# A minibinder against a hotdog fold thioesterase

The starting design, a 65-residue minibinder, sits on the hotdog fold thioesterase of Natronoglycomyces albus using its second helix and a loop near its C-terminus.

Target: MSAGALGKWMGIDAIRADSTGSEARMPVEGNTQPYGLLHGGATAALCETVGSVSAMLHAGPGKIAVGVDLNITHHRPVMDGYIVAKATAAHLGRTSAVYEIVVTTEEEGKRVATARLSCTIMPDPTA

Starting binder: SSMYDWVMENYGKASVSEILAAYFGVRRYAEENDDSSKDARQAVEALEDLLAERGFYLRFKFANQ

Predicted complex (target, then binder):
């Protein structure tokens, strides 16, 4: 049984992940605003995804990581192809994790956005 | 029973971190061995469904499919 359709629209393929970082790619197609440019909100969701995957792996069994702050600066419009987000841990603590994220175009490596995700780590309320 | 059902049974109550670890493990194995079998696809699909239930929307494309 698949979950809701909302999340599957984005086509995020997480290439690799561990607690220190993650890398994922996302198509521009299907994630554009009406003028054909990649929607900034889609880029932000990609950043939150790569950061949150690593944060969850850092949190480990019995805990969850919850995003509390995402800062993103958009540098370059993109009209086609794929973008790649790479999260790298800036801080890995018992109650918090912070990831810096760089987004580039897949084909040429041009910087699309720069982001930082801060997460708080808490006991899993469903455990 | 199917591989999908096996994963749902064995990981349905697992933590998000455990499901993520299993997911990347299965994907890595499939990629390294060029394994696009019915079982590999069902395992990935089930783990992606479990992750989606927990708010993680990830998608793997098998090679040559």
């Amino acid at each position: 049984m698949s979950a809701g359709a909302l999340g599957k629209w984005m086509g995020i393929d997480a290439i690799r992940a561990d607690s220190t970082g993650s890398e994922a790619r996302m198509p521009v197609e299907g994630n554009t605003q009406p003028y054909g440019l990649l929607h900034g909100g889609a880029t932000a969701a990609l950043c939150e995804t790569v950061g949150s995957v690593s944060a969850m792996l850092h949190a480990g069994p019995g805990k969850i990581a919850v995003g509390v702050d995402l800062n993103i600066t958009h540098h370059r419009p993109v009209m086609d192809g794929y973008i790649v987000a790479k999260a790298t841990a800036a801080h890995l603590g018992r109650t918090s994790a912070v990831y810096e994220i760089v987004v580039t175009t897949e084909e040429e490596g041009k910087r699309v956005a720069t982001a930082r995700l801060s997460c708080t780590i808490m006991p899993d309320p469903t455990a | 029973s199917s591989m999908y059902d096996w994963v749902m049974e064995n990981y349905g109550k697992a933590s998000v971190s455990e499901i993520l670890a299993a997911y990347f493990g299965v994907r890595r194995y499939a990629e390294e061995n060029d394994d696009s079998s019915k079982d590999a696809r069902q395992a990935v699909e089930a783990l992606e469904d479990l992750l989606a239930e927990r708010g993680f929307y990830l998608r793997f494309k098998f090679a040559n499919q």

The structures and outcomes here come from computer modelling and, though plausible, have not been checked by experiment.

Binder helix 2 runs from the target's Gly60–Pro61 loop, across helical Val53, Met56 and Leu57, to the strand spanning Asp13 to Ala17, where binder Phe24 and Arg27 rest. Binder loop residues 56 to 59 lie alongside. All mutations are in the binder.

## The C-terminal loop and the approach to helix 2

Problem 1. Loop residue Tyr57 rests on target Gly7. If I introduce Y57F, does predicted binding go down?

Solution. No, it holds steady. Phenylalanine keeps the contact, suggesting that the hydroxyl adds little. The starting design stays.

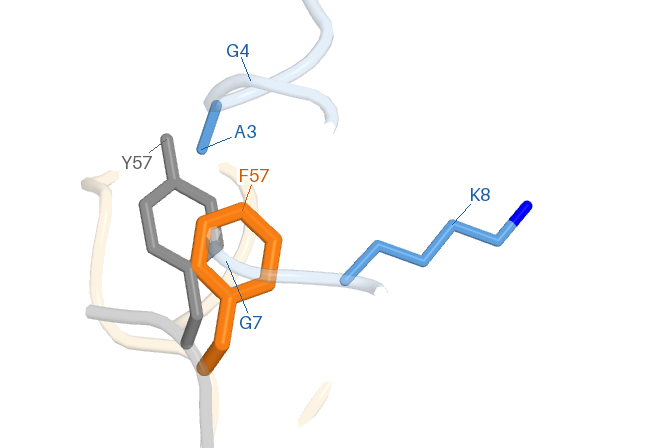
Y57F near target Gly4, Gly7 and Lys8, with the old side chain gray, the new one orange and target residues blue. These views use one predicted model apiece and draw its polar contacts as dashes; the text goes by what most predictions agree on, which may be fewer bonds.

Problem 2. Ser15, just before helix 2, grazes target Pro61. Is S15V tolerated without loss of predicted affinity?

Solution. No, affinity is expected to fall, and the model finds no reliable binding arrangement. Serine often caps the start of a helix by hydrogen bonding, which valine's side chain cannot do.

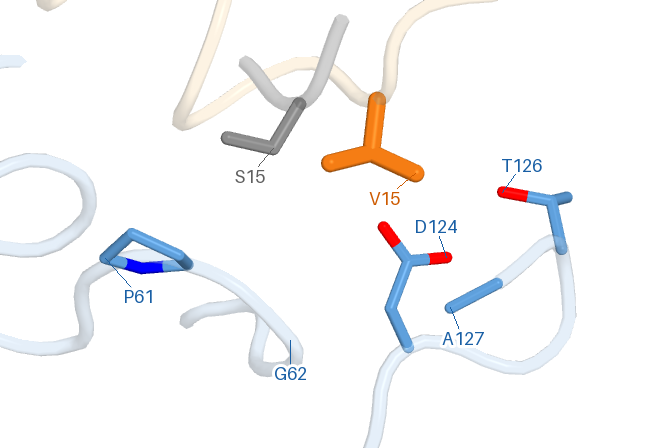
S15V near target Pro61, Gly62 and Asp124.

Problem 3. Loop residue Phe56 lies against target Ser52, Val53 and Met56. Does F56G make the modelled binder less effective?

Solution. Yes, far less, with no convincing complex. Glycine probably leaves this largely hydrophobic patch uncovered and loosens the loop.

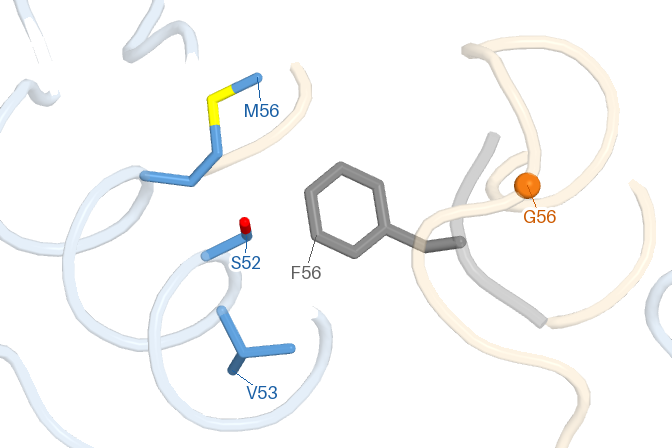
F56G overlaid on the earlier pose, beside target Ser52, Val53 and Met56.

Problem 4. Loop residue Arg59 makes a backbone-to-backbone hydrogen bond with target Ile12. Comment on whether R59L favours or disfavours predicted binding.

Solution. It strongly disfavours it, leaving the binder's placement uncertain. Leucine has the same backbone groups, so that bond alone does not explain the result.

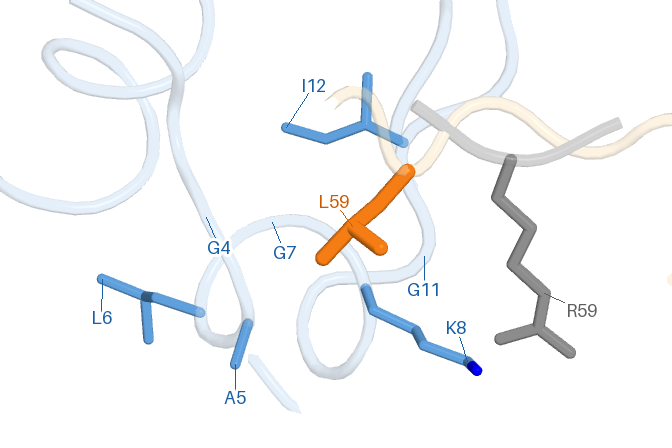
R59L near target Lys8, Gly11 and Ile12.

Problem 5. Asp35, in another loop, has no lasting target contact, while Phe56, Tyr57 and Arg59 make those just described. Rate the predicted effect of D35E+F56L+Y57K+R59K on binding.

Solution. Very harmful, most likely, with no dependable fit. Losing both aromatic rings is a plausible cause, but the mutations cannot be judged separately.

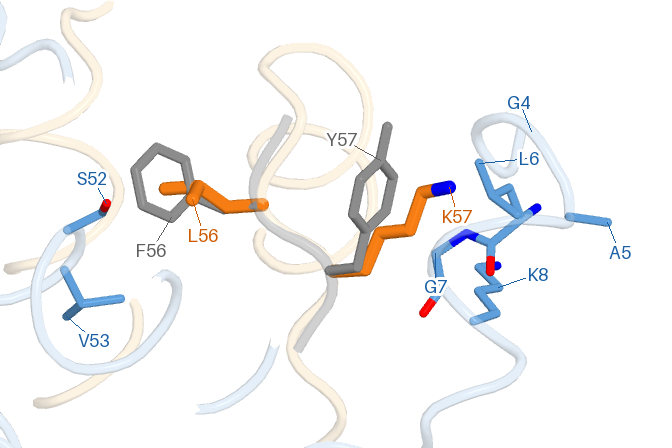
F56L and Y57K overlaid on the earlier pose, near target Gly7, Lys8, Ser52 and Val53.

## The helices and their neighbouring loops

Problem 6. Asp49, in helix 3, makes no steady target contact. Would the D49E variant be expected to bind less well than the best design so far?

Solution. No, about as well. Glutamate keeps the charge and likewise does not engage the target. It is not adopted.

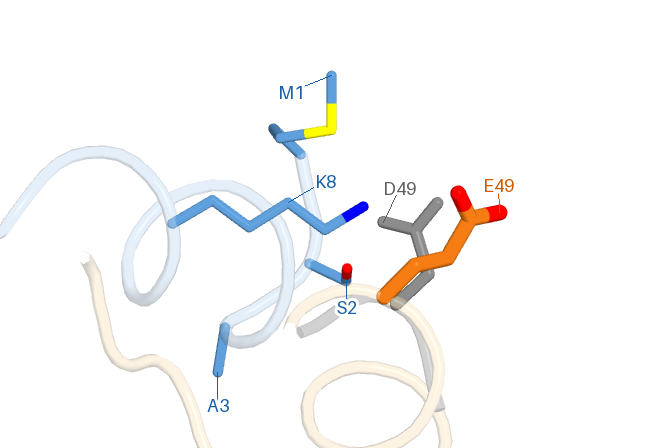
D49E near target Met1, Ser2, Ala3 and Lys8.

Problem 7. Ser15 only brushes target Pro61. If I introduce S15R, does predicted binding go down?

Solution. Yes, it drops sharply, and no clear binding mode emerges. Both valine and arginine are larger than serine and poor helix caps, so crowding or lost capping could explain both results. The starting design still leads.

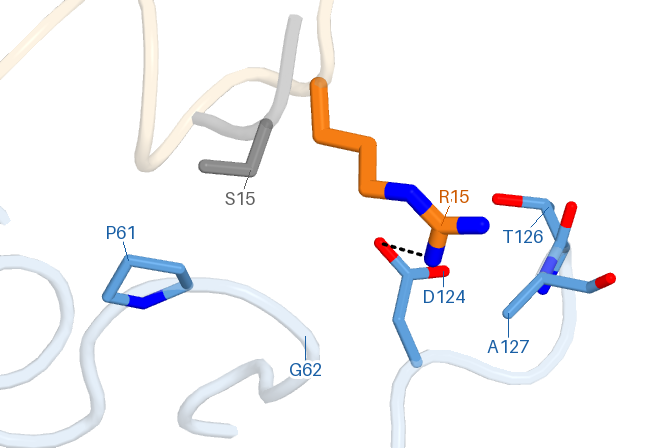
S15R near target Pro61, Gly62 and Asp124.

Problem 8. Val16, at the start of helix 2, touches target Met56. Is V16T tolerated without loss of predicted affinity?

Solution. Yes, and predicted affinity even improves. Thr16 keeps the contact, and binder Ser17 now reaches target Met56 too. Threonine preserves valine's branched shape while adding a hydroxyl, which may suit an exposed helix end. V16T is carried forward.

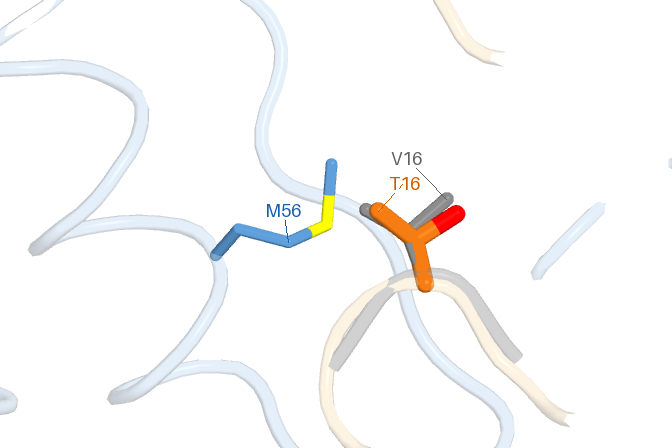
V16T beside target Met56.

Problem 9. In helix 2, Glu18 touches target Pro61, and Leu20 nestles against target Val53, Met56 and Leu57. In the loop, Tyr57 now covers target Gly4, Gly7 and Lys8, and Leu58 meets target Ala14. Does E18R+L20D+Y57R+L58Y make the modelled binder less effective?

Solution. Yes, far less, and it cannot be placed with confidence. Burying aspartate against three hydrophobic side chains should be costly, though the other mutations may contribute.

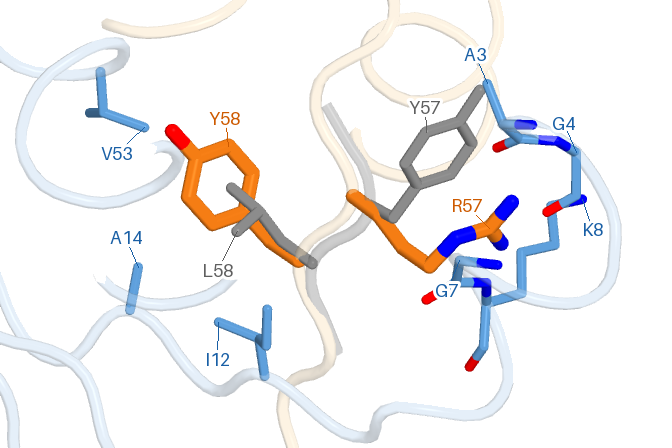
Y57R and L58Y overlaid on the earlier pose, near target Gly7, Lys8, Ile12 and Ala14.

Problem 10. Gly25, Arg28 and Glu31 in helix 2, and Ser36 in the following loop, have no lasting target contacts. Comment on whether G25E+R28E+E31Q+S36T favours or disfavours predicted binding.

Solution. It favours it, although the new residues make no steady contacts either. Binder Arg27 loses its salt bridge to target Asp13 and gains a hydrogen bond to the backbone of target Ile15. Binder Arg59 adds a backbone pairing with target Ala14. Replacing glycine may steady the helix, but no single mutation can be credited. All four are kept.

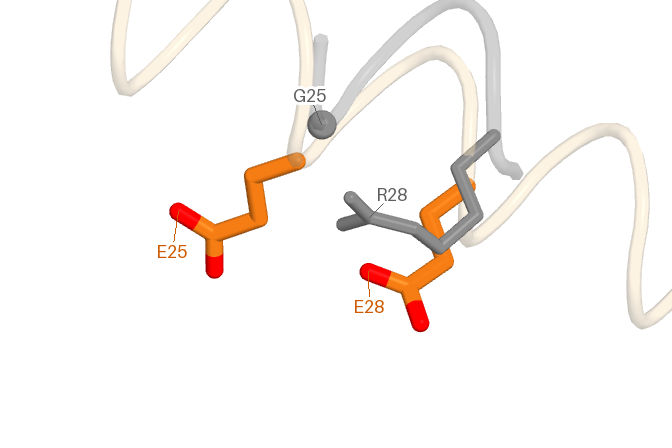
G25E and R28E, with no target residue close enough to draw.

## The target's N-terminal helix and neighbouring strand

Problem 11. Tyr57 now hydrogen bonds to the backbone of target Gly4, while lying on target Gly4, Gly7 and Lys8. Rate the predicted effect of Y57F in this setting.

Solution. Neutral, most likely. Phenylalanine gives up the hydrogen bond but keeps the packing and adds target Ala3. Glycines leave a helix face open to a flat ring, which seems to matter more than the hydroxyl. Tyr57 stays.

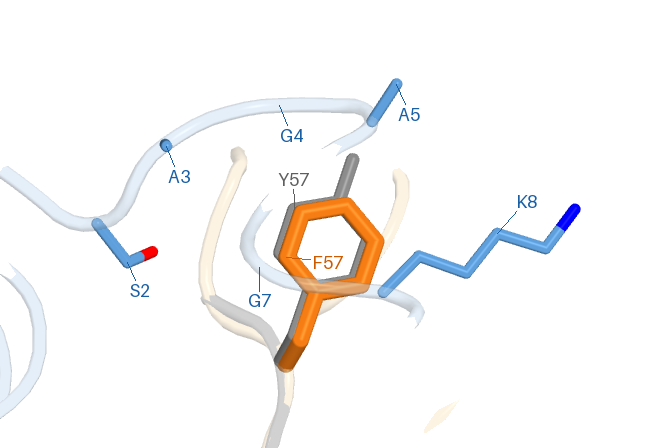
Y57F beside target Ala3, Gly4, Gly7 and Lys8.

Problem 12. Arg27, in helix 2, touches target Ala14 and hydrogen bonds to the backbone of both that residue and Ile15. Would the R27I variant be expected to bind less well than the best design so far?

Solution. No, it is predicted to bind far better. Ile27 keeps only the packing on target Ala14, which binder Tyr23 now joins. Binder Gln31 takes over bonding to the backbone of target Ile15, and binder Lys61 reaches target Asp13. A compact hydrophobic side chain probably suits the alanine's methyl group and lets its neighbours settle closer. R27I is carried forward.

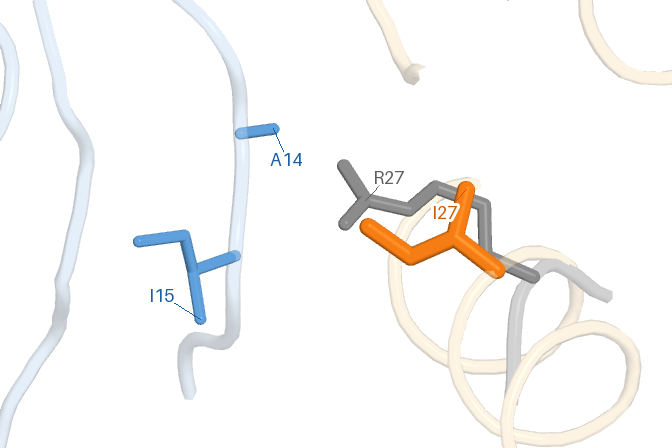
R27I beside target Ala14 and Ile15.

## Around target Val53, Met56 and Leu57

Problem 13. In helix 2, Ser17 touches target Met56 and Gly60, hydrogen bonding to the latter's backbone. Leu20 sits on the hydrophobic patch, and Ala21 grazes target Leu57. Loop residue Leu58 now only skims target Ile12, Ala14, Thr49 and Val53. If I introduce S17N+L20I+A21V+L58I, does predicted binding go down?

Solution. Yes, steeply. Asn17 bonds to the backbone of target Met56 instead, Ile20 misses target Val53, and Val21 still only grazes target Leu57. Ile58 packs on target Ile12 and Ala14, but binder Glu18, Tyr23 and Ile27 lose their contacts. Together, the mutations may unseat helix 2.

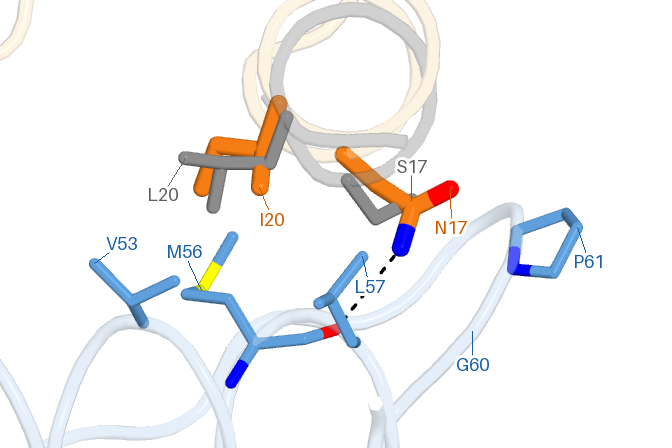
S17N and L20I near target Val53, Met56, Leu57 and Gly60.

Problem 14. Leu20 covers the hydrophobic patch, Tyr57 lies on the target's N-terminal helix, Leu58 makes only glancing contacts, and loop residue Lys61 meets target Asp13. Is L20Q+Y57Q+L58V+K61L tolerated without loss of predicted affinity?

Solution. No, much of it is lost, and the modelled placement becomes unreliable. The set makes two packing residues polar and removes a positive charge beside an aspartate, any of which might hurt.

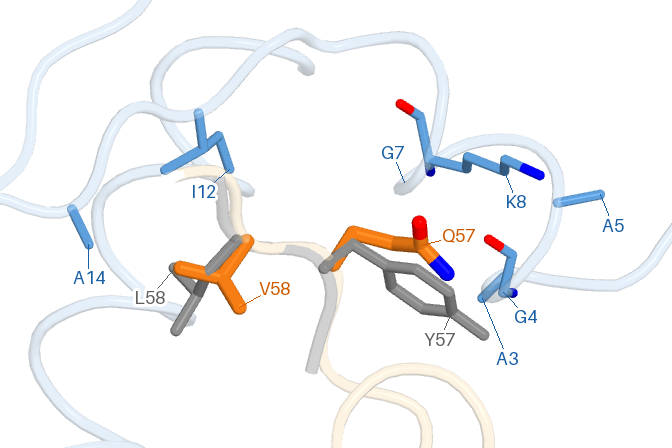
Y57Q and L58V overlaid on the earlier pose, near target Gly7, Lys8, Ile12 and Ala14.

Problem 15. Ser17 touches target Met56 and hydrogen bonds to the backbone of target Gly60. Does S17L make the modelled binder less effective?

Solution. Yes, less effective. Leucine packs on target Leu57, Gly60 and Pro61 but forfeits the hydrogen bond. Binder Glu18 loses target Pro61, binder Leu20 loses target Leu57, and binder Tyr57 shifts from target Gly4 to Ala3. The extra bulk seems to displace neighbours, as asparagine's may have in round 13.

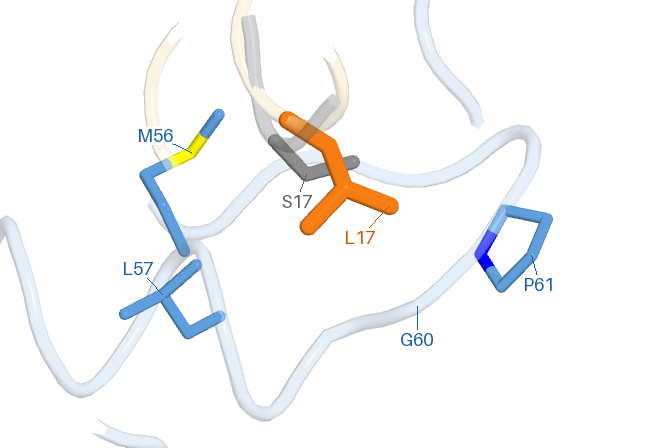
S17L beside target Met56, Leu57, Gly60 and Pro61.

Problem 16. Leu20 and Phe56 share target Val53 and Met56, loop residue Phe60 brushes target Ala14, and Lys61 touches target Asp13. Comment on whether L20E+F56I+F60S+K61R favours or disfavours predicted binding.

Solution. It strongly disfavours it, and no credible complex appears. A charge and a smaller side chain probably cover the hydrophobic patch poorly, though neither is tested alone.

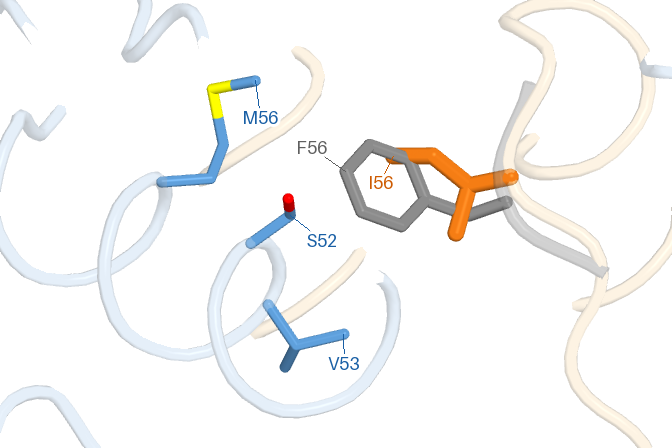
F56I overlaid on the earlier pose, beside target Ser52, Val53 and Met56.

Problem 17. Phe56 rests on target Ser52, Val53 and Met56. Rate the predicted effect of F56Y on binding.

Solution. Neutral, most likely. Tyrosine keeps target Ser52 and Val53 but loses Met56, while binder Leu58 gains target Ile12. Of the replacements tried here, only this aromatic one holds up, suggesting that the ring matters. Phe56 stays.

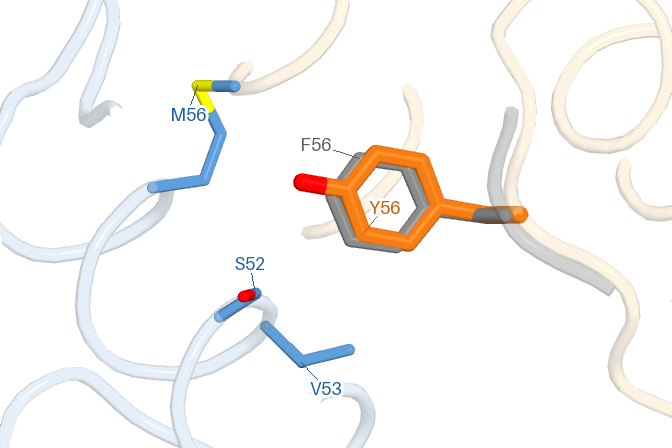
F56Y beside target Ser52, Val53 and Met56.

## What this target wants

The best design overall comes from round 12. It carries V16T+G25E+R27I+R28E+E31Q+S36T and is predicted to bind far better than the start, with a confidently modelled interface.

Final binder: SSMYDWVMENYGKASTSEILAAYFEVIEYAQENDDTSKDARQAVEALEDLLAERGFYLRFKFANQ

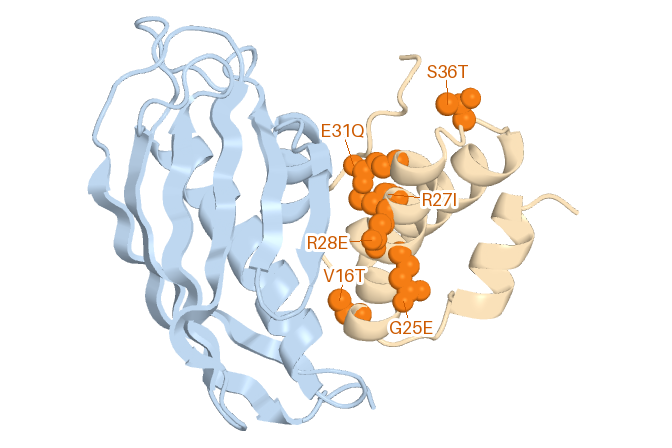
The final complex, with the target pale blue, the binder pale orange and side chains that differ from the start as orange spheres.

The predictions favour hydrophobic cover around target Val53, Met56 and Leu57, supplied by binder Leu20 and an aromatic ring at 56. Leu20 is only ever changed alongside other residues, so its importance is inferred. Binder position 57 takes tyrosine or phenylalanine against the target's N-terminal helix. Near the target's Gly60–Pro61 loop, small polar residues are preferred: binder Ser15, Thr16 and Ser17.

Along the target's strand, the predictions favour isoleucine over arginine at binder position 27, packing on target Ala14 with binder Tyr23 and the never-mutated Phe24. Polar contacts surround this cluster. Binder Gln31 bonds to the backbone of target Ile15, while binder Arg59 bonds to the backbone of target Gly11, Ile12 and Ala14 and forms a salt bridge with target Asp13, which binder Lys61 also touches.

In the binder, the predictions argue against bulk at 15 or 17, polar or charged residues at 20, losing the ring at 56 or, less certainly, 57, and leucine at 59.